# Computed edits to a nanobody against a polymerase beta-like N-terminal domain

The target is the DNA polymerase beta-like N-terminal domain-containing protein from Dehalococcoidia bacterium.

Target sequence: MVSNKEIAELFDSMASLLEIKGDSIFKIRAYRRAARIIEQLPTPLEQAIKDGVNLMSIPGIGKAISNKIEEMVSTGKVATYERLKGELSPRNL

Starting nanobody, numbered sequentially along the chain as the target is: QVQLQESGGGLVQAGGSLRLSCAASGNISIFNELGWYRQAPGKERELVASINSAGSTDYADSVKGRFTISRDNAKNTVYLQMNSLKPEDTAVYYCAAAREPYDPSEDYDDPTTIYWGQGTQVTVSS

Predicted starting complex, target first:
Amino acid sequence: MVSNKEIAELFDSMASLLEIKGDSIFKIRAYRRAARIIEQLPTPLEQAIKDGVNLMSIPGIGKAISNKIEEMVSTGKVATYERLKGELSPRNL
Amino acid sequence: QVQLQESGGGLVQAGGSLRLSCAASGNISIFNELGWYRQAPGKERELVASINSAGSTDYADSVKGRFTISRDNAKNTVYLQMNSLKPEDTAVYYCAAAREPYDPSEDYDDPTTIYWGQGTQVTVSS
């Protein structure tokens, strides 16, 4: 079971990793905005997905964020996040 | 599909002023972020100023107090007022507008699609 808090923390972590890499500020802010929206949702996203709710119907949730939420709920991983972590591992000093 | 067109660049002496304009072909209120970037020869493109949909602004440290970004939603235009210009401000200036991807041909891995203008040259002579 994946909570909304865990999903929001994922996006905050992605934003932080991108910040370390010096990536686009607009992209970093987009992940931060998504995290804040998810924290404020009244309903668990995992339940919304089970109920067939279109996540893009949520204001501020676009296709990229929706896809990553669905990936996290269904697999417990987000490939983009795992790749970013790998790029910034201690081995990449 | 929104197109961005810059104007107002040129040659100016140090200490002078320029006002850049960026006209959008469509409604700029759909963008989460609007901004100006610049790229000097041999350097990476860098953010100069941004303004979000709520009107909050952010500036590179090197331009704070000298540059002001603004927007006019009725005219679908973004402005950069550049005062006290220095030779170090010499660059091609690009208008940028950012929103969530929505077109099937866009890269959906990125949560933000950025639309760019063609650039306008600003040259500050000493």

Every structure and binding effect described here is computed rather than measured, and any of them could be mistaken.

## CDR1 and CDR2 facing the arginine helix

Trial 1 makes two edits to the starting design, E33R in CDR1 and S50V in CDR2. Binder E33 packs against target F26 and forms salt bridges with target R29 and R33. Binder S50 also packs against F26 and hydrogen-bonds to R29. Together the edits are predicted to weaken binding severely, and the starting design remains the working design. The model no longer settles on a trustworthy placement for the binder, so there are no new contacts to read. A likely reason is charge: R33 brings a positive side chain to a place where the target already presents two arginines. The separate effect of S50V cannot be told from this pair.

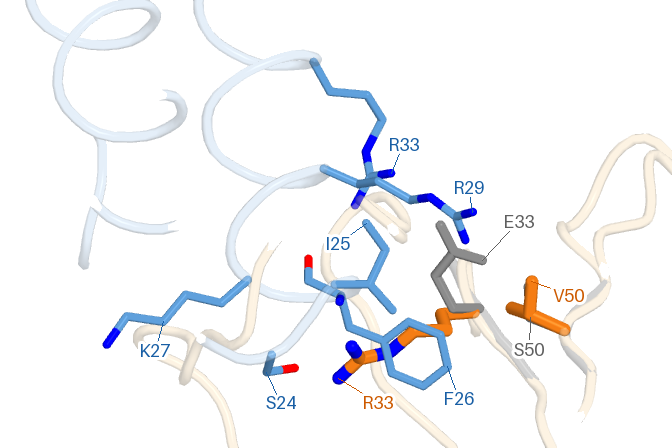
E33R and S50V, with the old side chains in gray, the new ones in orange and target residues including F26, R29 and R33 in blue, the variant being laid onto the earlier design's pose. These views use one predicted model apiece and draw its polar contacts as dashes; some don't hold up in repeat predictions, and the text doesn't count them.

## CDR3 along the lysines and F26

Trial 2 turns to the far side of the interface with a single edit, D109Q in CDR3. Binder D109 is busy: its side chain forms salt bridges with target K68 and R83, it hydrogen-bonds to T80 and packs on it, and its backbone hydrogen-bonds to K68. The edit is expected to reduce affinity by a large margin, so D109 stays. Again the model gives no reliable placement for the variant. Glutamine is polar but uncharged, so the probable cost is the loss of both salt bridges.

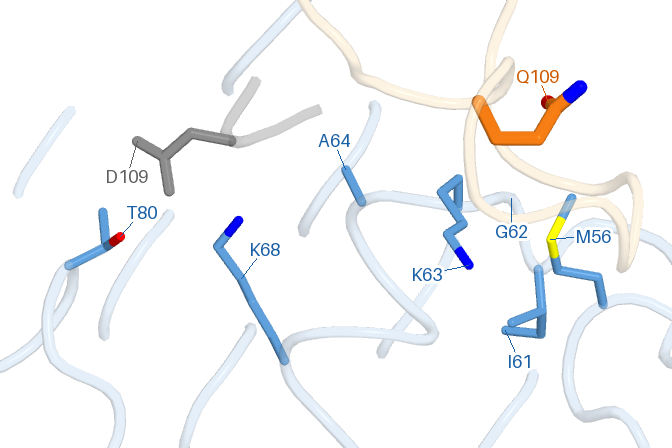
D109Q beside target residues including K68 and T80, the variant being laid onto the earlier design's pose.

Trial 3 edits a neighboring stretch of CDR3 with T112V. Binder T112 only grazes target F26, K27 and A30. The change is predicted to strengthen binding, and V112 enters the working design. V112 now packs properly on F26 and K27, which fits a nonpolar side chain replacing a partly polar one beside an aromatic ring. Elsewhere, binder L47 gains packing on target I25 and I114 gains it on K27, while N32 lets go of R33 and S50 no longer packs on F26.

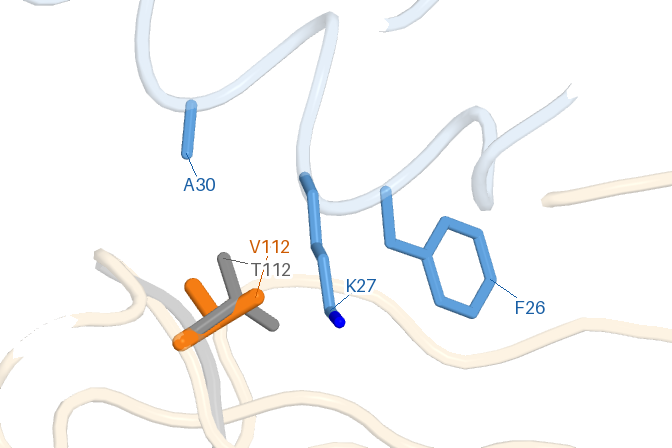
T112V beside target residues F26, K27 and A30.

Trial 4 tests P104E, at a CDR3 position with no steady contact to the target. No clear change in affinity is expected, and the working design keeps P104. The new E104 makes only a slight contact with target K63, and binder I114 loses its packing on K27. An acid near a lysine is reasonable chemistry, but here the model shows no salt bridge between them, which may be why little is gained.

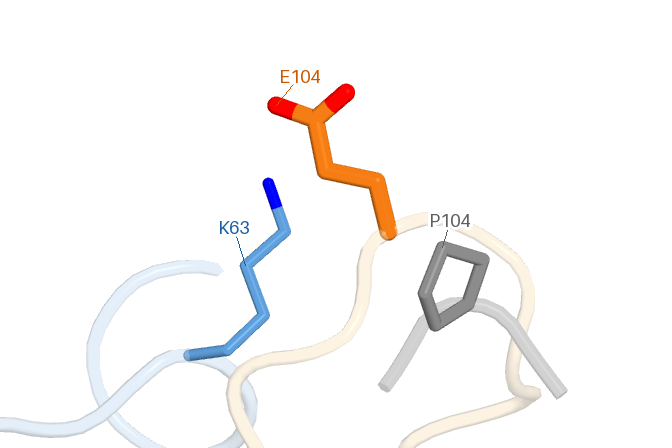
P104E beside target residue K63, with the old binder laid onto the new pose.

Trial 5 combines three edits: L34M in CDR1, and P101D and Y108S in CDR3. Binder L34 lightly touches target F26, P101 lightly touches K63, and Y108 packs on K63. The set is predicted to strengthen binding, and all three edits are carried forward. M34 still only brushes F26, D101 lies near G62, and S108 has given up the tyrosine's packing for a faint contact with A64. Binder I114 also loses its packing on K27. The clearest gain is at a residue that was not edited: binder E100 now forms a salt bridge with target R33. That added charge pairing may contribute to the improvement, but the trial does not show which edit brings it about.

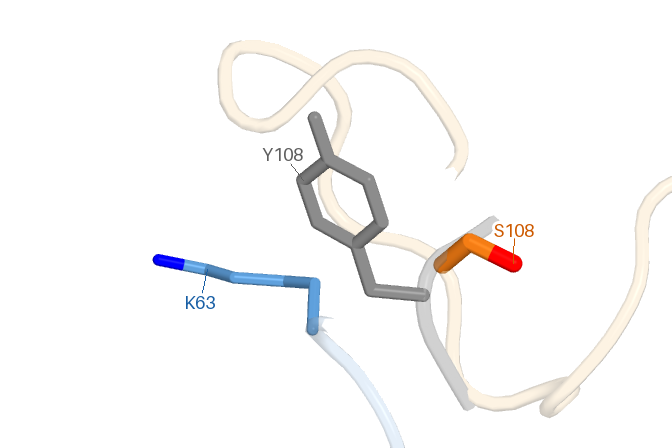
Y108S beside target residue K63.

## The acidic positions of CDR3 and CDR1

Trial 6 also edits three positions, all in CDR3: A98L, D109S and D110E. Binder A98 packs on target F26. D109 holds the contacts with K68, T80 and R83 described earlier, and D110 packs on K27 and forms a salt bridge with it. The combination is expected to reduce affinity greatly, and the working design is unchanged. No dependable placement emerges for the variant. Loss of the negative charge at D109 is a plausible contributor, since serine cannot form a salt bridge. D110E keeps its charge on a longer side chain and A98L adds bulk, but the trial does not separate their effects.

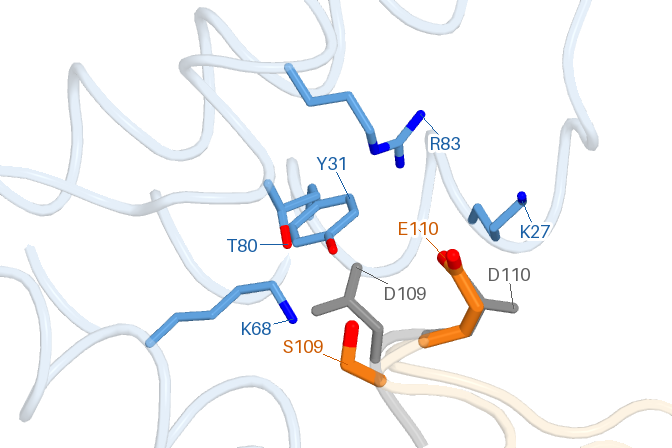
D109S and D110E beside target residues including K27, K68, T80 and R83.

Trial 7 pairs E33F in CDR1 with D110R in CDR3. In the working design, binder E33 packs on target F26 and forms salt bridges with R29 and R33, while D110 packs on K27 and forms a salt bridge with it. Binding is predicted to weaken severely, and both acids are retained. The model once more fails to place the variant with confidence. Charge offers a probable explanation: phenylalanine cannot pair with the two arginines, and an arginine at 110 would face a target lysine. How much each edit costs remains unknown.

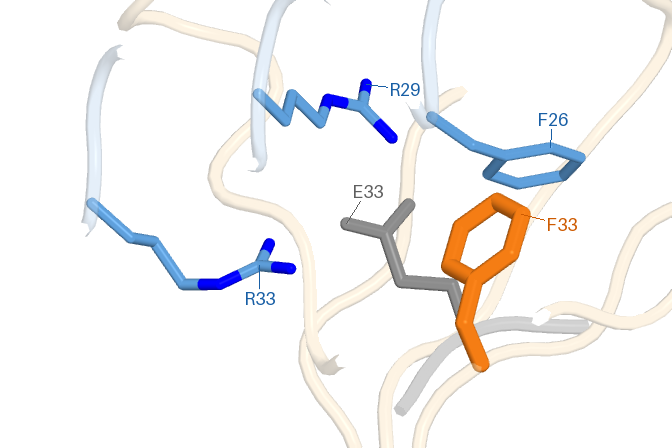
E33F beside target residues F26, R29 and R33, the variant being laid onto the earlier design's pose.

## F26, R33 and the shape of CDR3

Trial 8 makes one edit near the end of CDR3, I114T. Binder I114 packs on target F26. Affinity is expected to stay about the same, and I114 is kept. T114 still packs on F26. Threonine is more polar than isoleucine but similarly branched, so it may retain enough nonpolar surface to serve here.

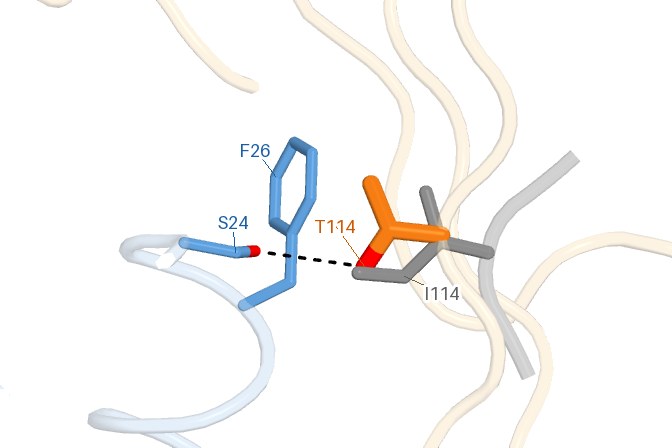
I114T beside target residues S24 and F26.

Trial 9 combines M34I in CDR1 with E100D in CDR3. Binder M34 touches target F26 lightly, and E100 forms a salt bridge with R33. The pair is predicted to weaken binding, so neither edit is adopted. I34 has no steady contact with the target, while D100 keeps the salt bridge with R33. Binder E33 loses its own salt bridge with R33 but packs on R29, and N32 and D58 gain packing on R33 and R29 respectively. With contacts both lost and gained, the cause stays open.

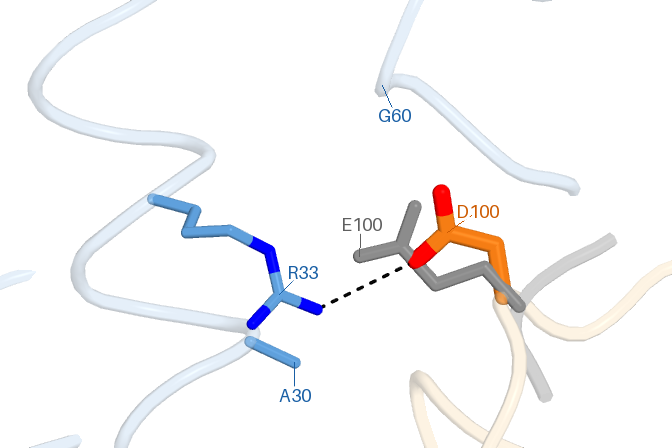
E100D beside target residues A30, R33 and G60.

Trial 10 replaces a proline in CDR3 with P111V. Binder P111 packs on target K27, A30, Y31 and I65, a broad contact for one small side chain. The edit is expected to reduce affinity greatly, and P111 stays in the working design. V111 packs on the same four residues, so the direct contacts do not account for the drop. Farther away, the salt bridges from binder E33 to R33 and from D109 to K68 disappear. Proline is more rigid than valine, and losing that stiffness may disturb how the loop presents its neighbors.

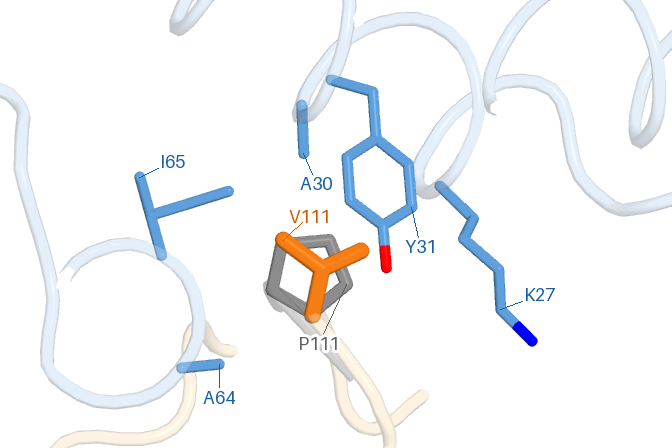
P111V beside target residues including K27, A30, Y31 and I65.

Trial 11 returns to two earlier positions with M34V and E100D. As before, binder M34 has a light contact with target F26, and E100 is paired with R33. This combination is also predicted to weaken binding, and the working design does not change. V34 still touches F26 lightly and D100 still pairs with R33, yet the salt bridge from binder E33 to R33 is lost again. Binder D101 gains a backbone-to-backbone hydrogen bond with K63, and Y102 packs on I61. These gains do not explain the poorer outcome, and the shares of the two edits cannot be separated.

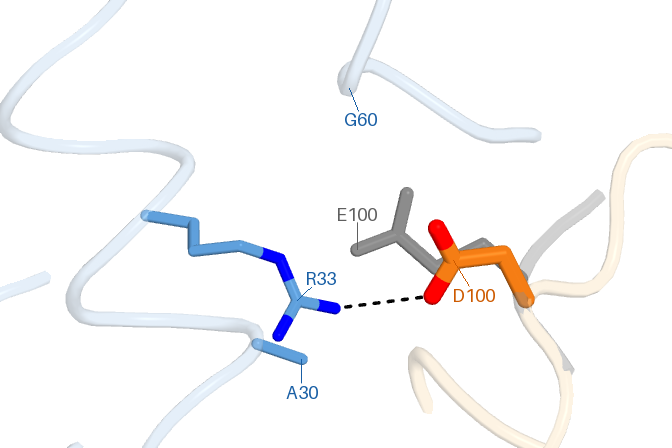
E100D, here tested alongside M34V, beside target residues A30, R33 and G60.

## From CDR1 to the loop around G60

Trial 12 joins N32Y in CDR1 with A96L and D109N in CDR3. Binder N32 has no steady contact in the working design, A96 packs on target F26, and D109 provides its salt bridges to K68 and R83 along with its contacts to T80. The three edits together are expected to reduce affinity greatly, and none is kept. The contact list is far from empty: Y32 packs on A30 and R33 and its side chain hydrogen-bonds to the backbone of F26, while L96 still packs on F26. N109 keeps hydrogen bonds to K68 and T80 but has no salt bridge. Asparagine is similar in size to aspartate but uncharged, so the missing charge is a likely part of the loss.

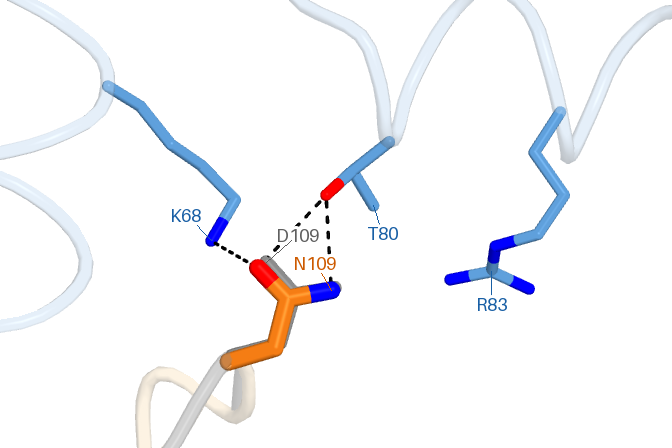
D109N beside target residues K68, T80 and R83.

Trial 13 edits two CDR3 positions, E100I and D103S. Binder E100 forms a salt bridge with target R33, whereas D103 has no steady contact. The pair is predicted to strengthen binding, and both edits join the working design. I100 packs on G60, and S103 lightly touches M56 and K63. Nearby, the side chain of binder Y102 hydrogen-bonds to the backbone of G60, and the backbone of D101 hydrogen-bonds to that of K63. Binder D58 also packs on R29. These gains come as both E100 and E33 lose their salt bridges with R33. A nonpolar residue at 100 may suit the contact with G60, though D103S could also matter.

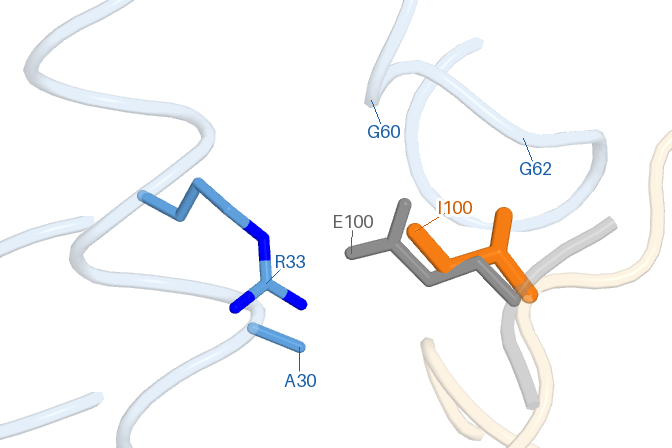
E100I beside target residues A30, R33, G60 and G62.

## Around K63 and the glycine loop

Trial 14 makes the small edit E106D in CDR3. Binder E106 packs on target K63. No clear change in affinity is expected, and E106 is retained. D106 packs on the same lysine. Both side chains are negatively charged and differ by little in length, which probably explains the similar result.

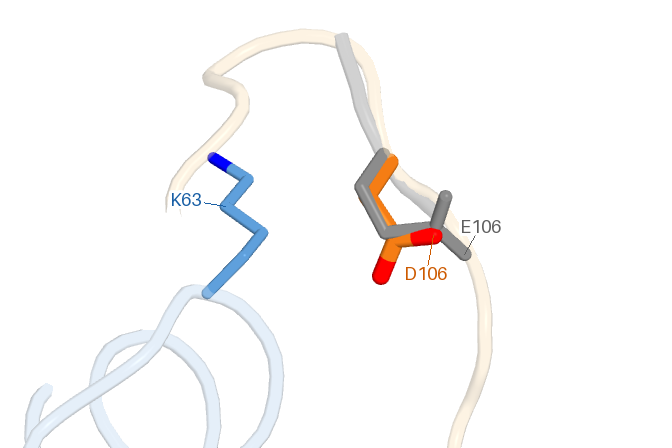
E106D beside target residue K63.

Trial 15 combines D58N in CDR2 with I100M and S103T in CDR3. Binder D58 packs on target R29 and forms a salt bridge with it, I100 packs on G60, and S103 lightly touches M56 and K63. The set is predicted to weaken binding severely, and the working design stays as it is. N58 now barely reaches R29, M100 still packs on G60, and T103 keeps only a faint contact with K63. Binder Y102 loses its hydrogen bond to the backbone of G60 and its packing on I61 and G62. Removing the negative charge at 58 probably costs something, but the role of the other two edits is unresolved.

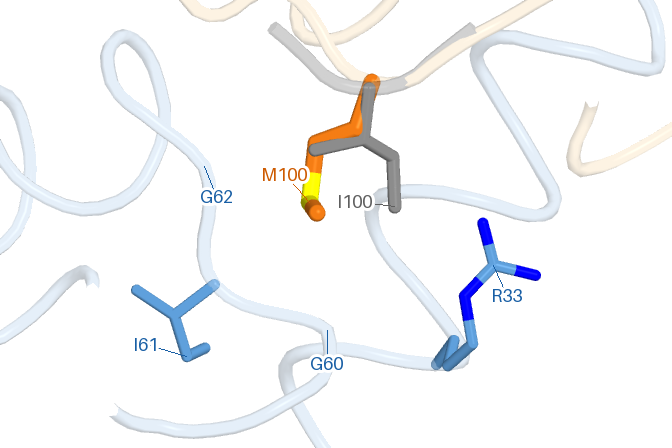
I100M beside target residues R33, G60, I61 and G62.

Trial 16 pairs P104E with E106D, both in CDR3. In the working design the backbone of binder P104 hydrogen-bonds to target K63, and E106 packs on the same lysine. Affinity is expected to be essentially unchanged, and neither edit is adopted. E104 forms a salt bridge with K63 and packs on M56, D106 still packs on K63, and Y102 adds packing on M56. The added contacts bring no clear predicted benefit; one possibility is that the new charge pairing merely replaces what P104 already supplied.

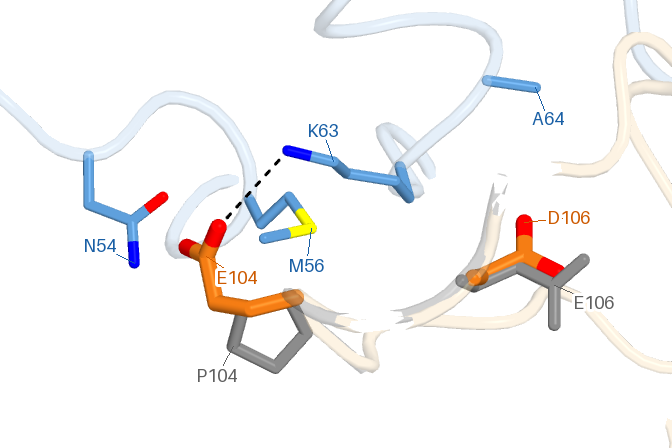
P104E and E106D beside target residues including M56 and K63.

Trial 17 tests I28L in CDR1 together with E106D. Binder I28 has no steady contact with the target, and E106 packs on K63. The pair is predicted to leave binding much as it was, so the working design keeps I28 and E106. L28 remains without a steady contact, and D106 packs on K63. Binder D58 loses its packing on R29, though without a clear predicted penalty. Leucine and isoleucine are both nonpolar and equal in size, which likely makes the CDR1 edit a mild one.

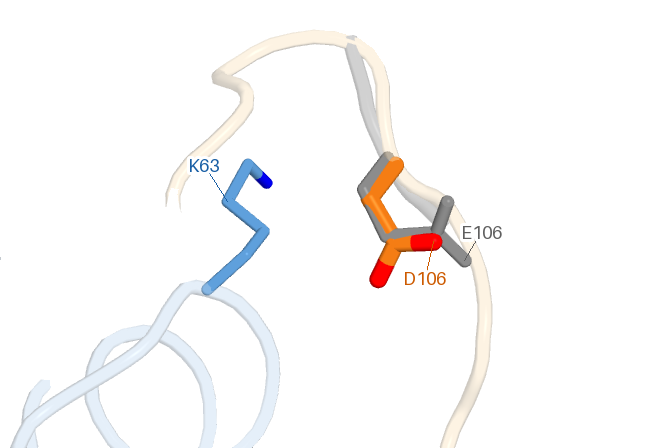
E106D beside target residue K63.

## The resulting design

The best design overall is the one reached in trial 13. It carries L34M, E100I, P101D, D103S, Y108S and T112V, and is predicted to bind far more strongly than the starting nanobody.

Final sequence: QVQLQESGGGLVQAGGSLRLSCAASGNISIFNEMGWYRQAPGKERELVASINSAGSTDYADSVKGRFTISRDNAKNTVYLQMNSLKPEDTAVYYCAAARIDYSPSEDSDDPVTIYWGQGTQVTVSS

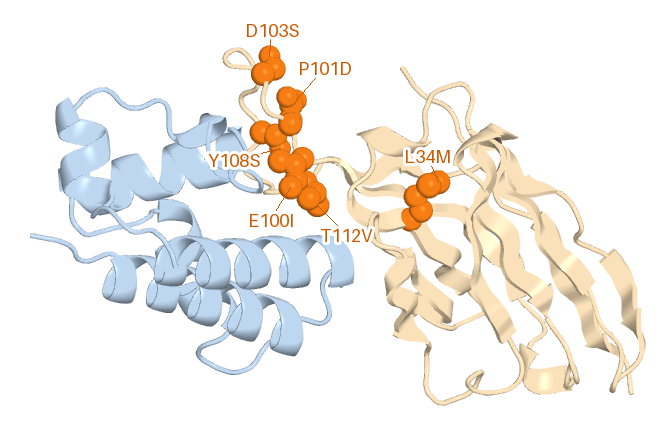
The whole final complex, with the target in pale blue, the binder in pale orange and the side chains that differ from the start as orange spheres.

## What this target wants from a binder

The predictions favor negative charge facing the target's basic residues. D109 is the clearest case: D109Q alone is predicted to be very costly, and the combinations containing D109S or D109N also fare badly. An acid there can pair with K68 and R83. E33 and D58 face R29, and D110 faces K27. Keeping these acids is the cautious choice, although their replacements were tested only alongside other edits. Even D110E, which preserves charge, appeared in a poor combination.

Around F26, the predictions favor compact nonpolar side chains. T112V alone brings a predicted gain, while I114T shows that some polarity is tolerated at 114. P111 should stay, since even valine, with the same direct contacts, is expected to cost much affinity.

Near G60, isoleucine at 100 belongs to the best design, but it arrived with D103S. The two combinations with E100D are predicted to be weaker, and the one with I100M much weaker, all with other edits present. Extra contacts are not a reliable guide: the improvement in trial 13 comes despite lost salt bridges to R33, and trial 12 gains contacts yet fares far worse.

Positions 104 and 106, beside K63, seem more forgiving. P104E and E106D each leave predicted affinity about level, alone or together. The changes to avoid first are those that remove the acid at 109 or the proline at 111, because single edits support both warnings.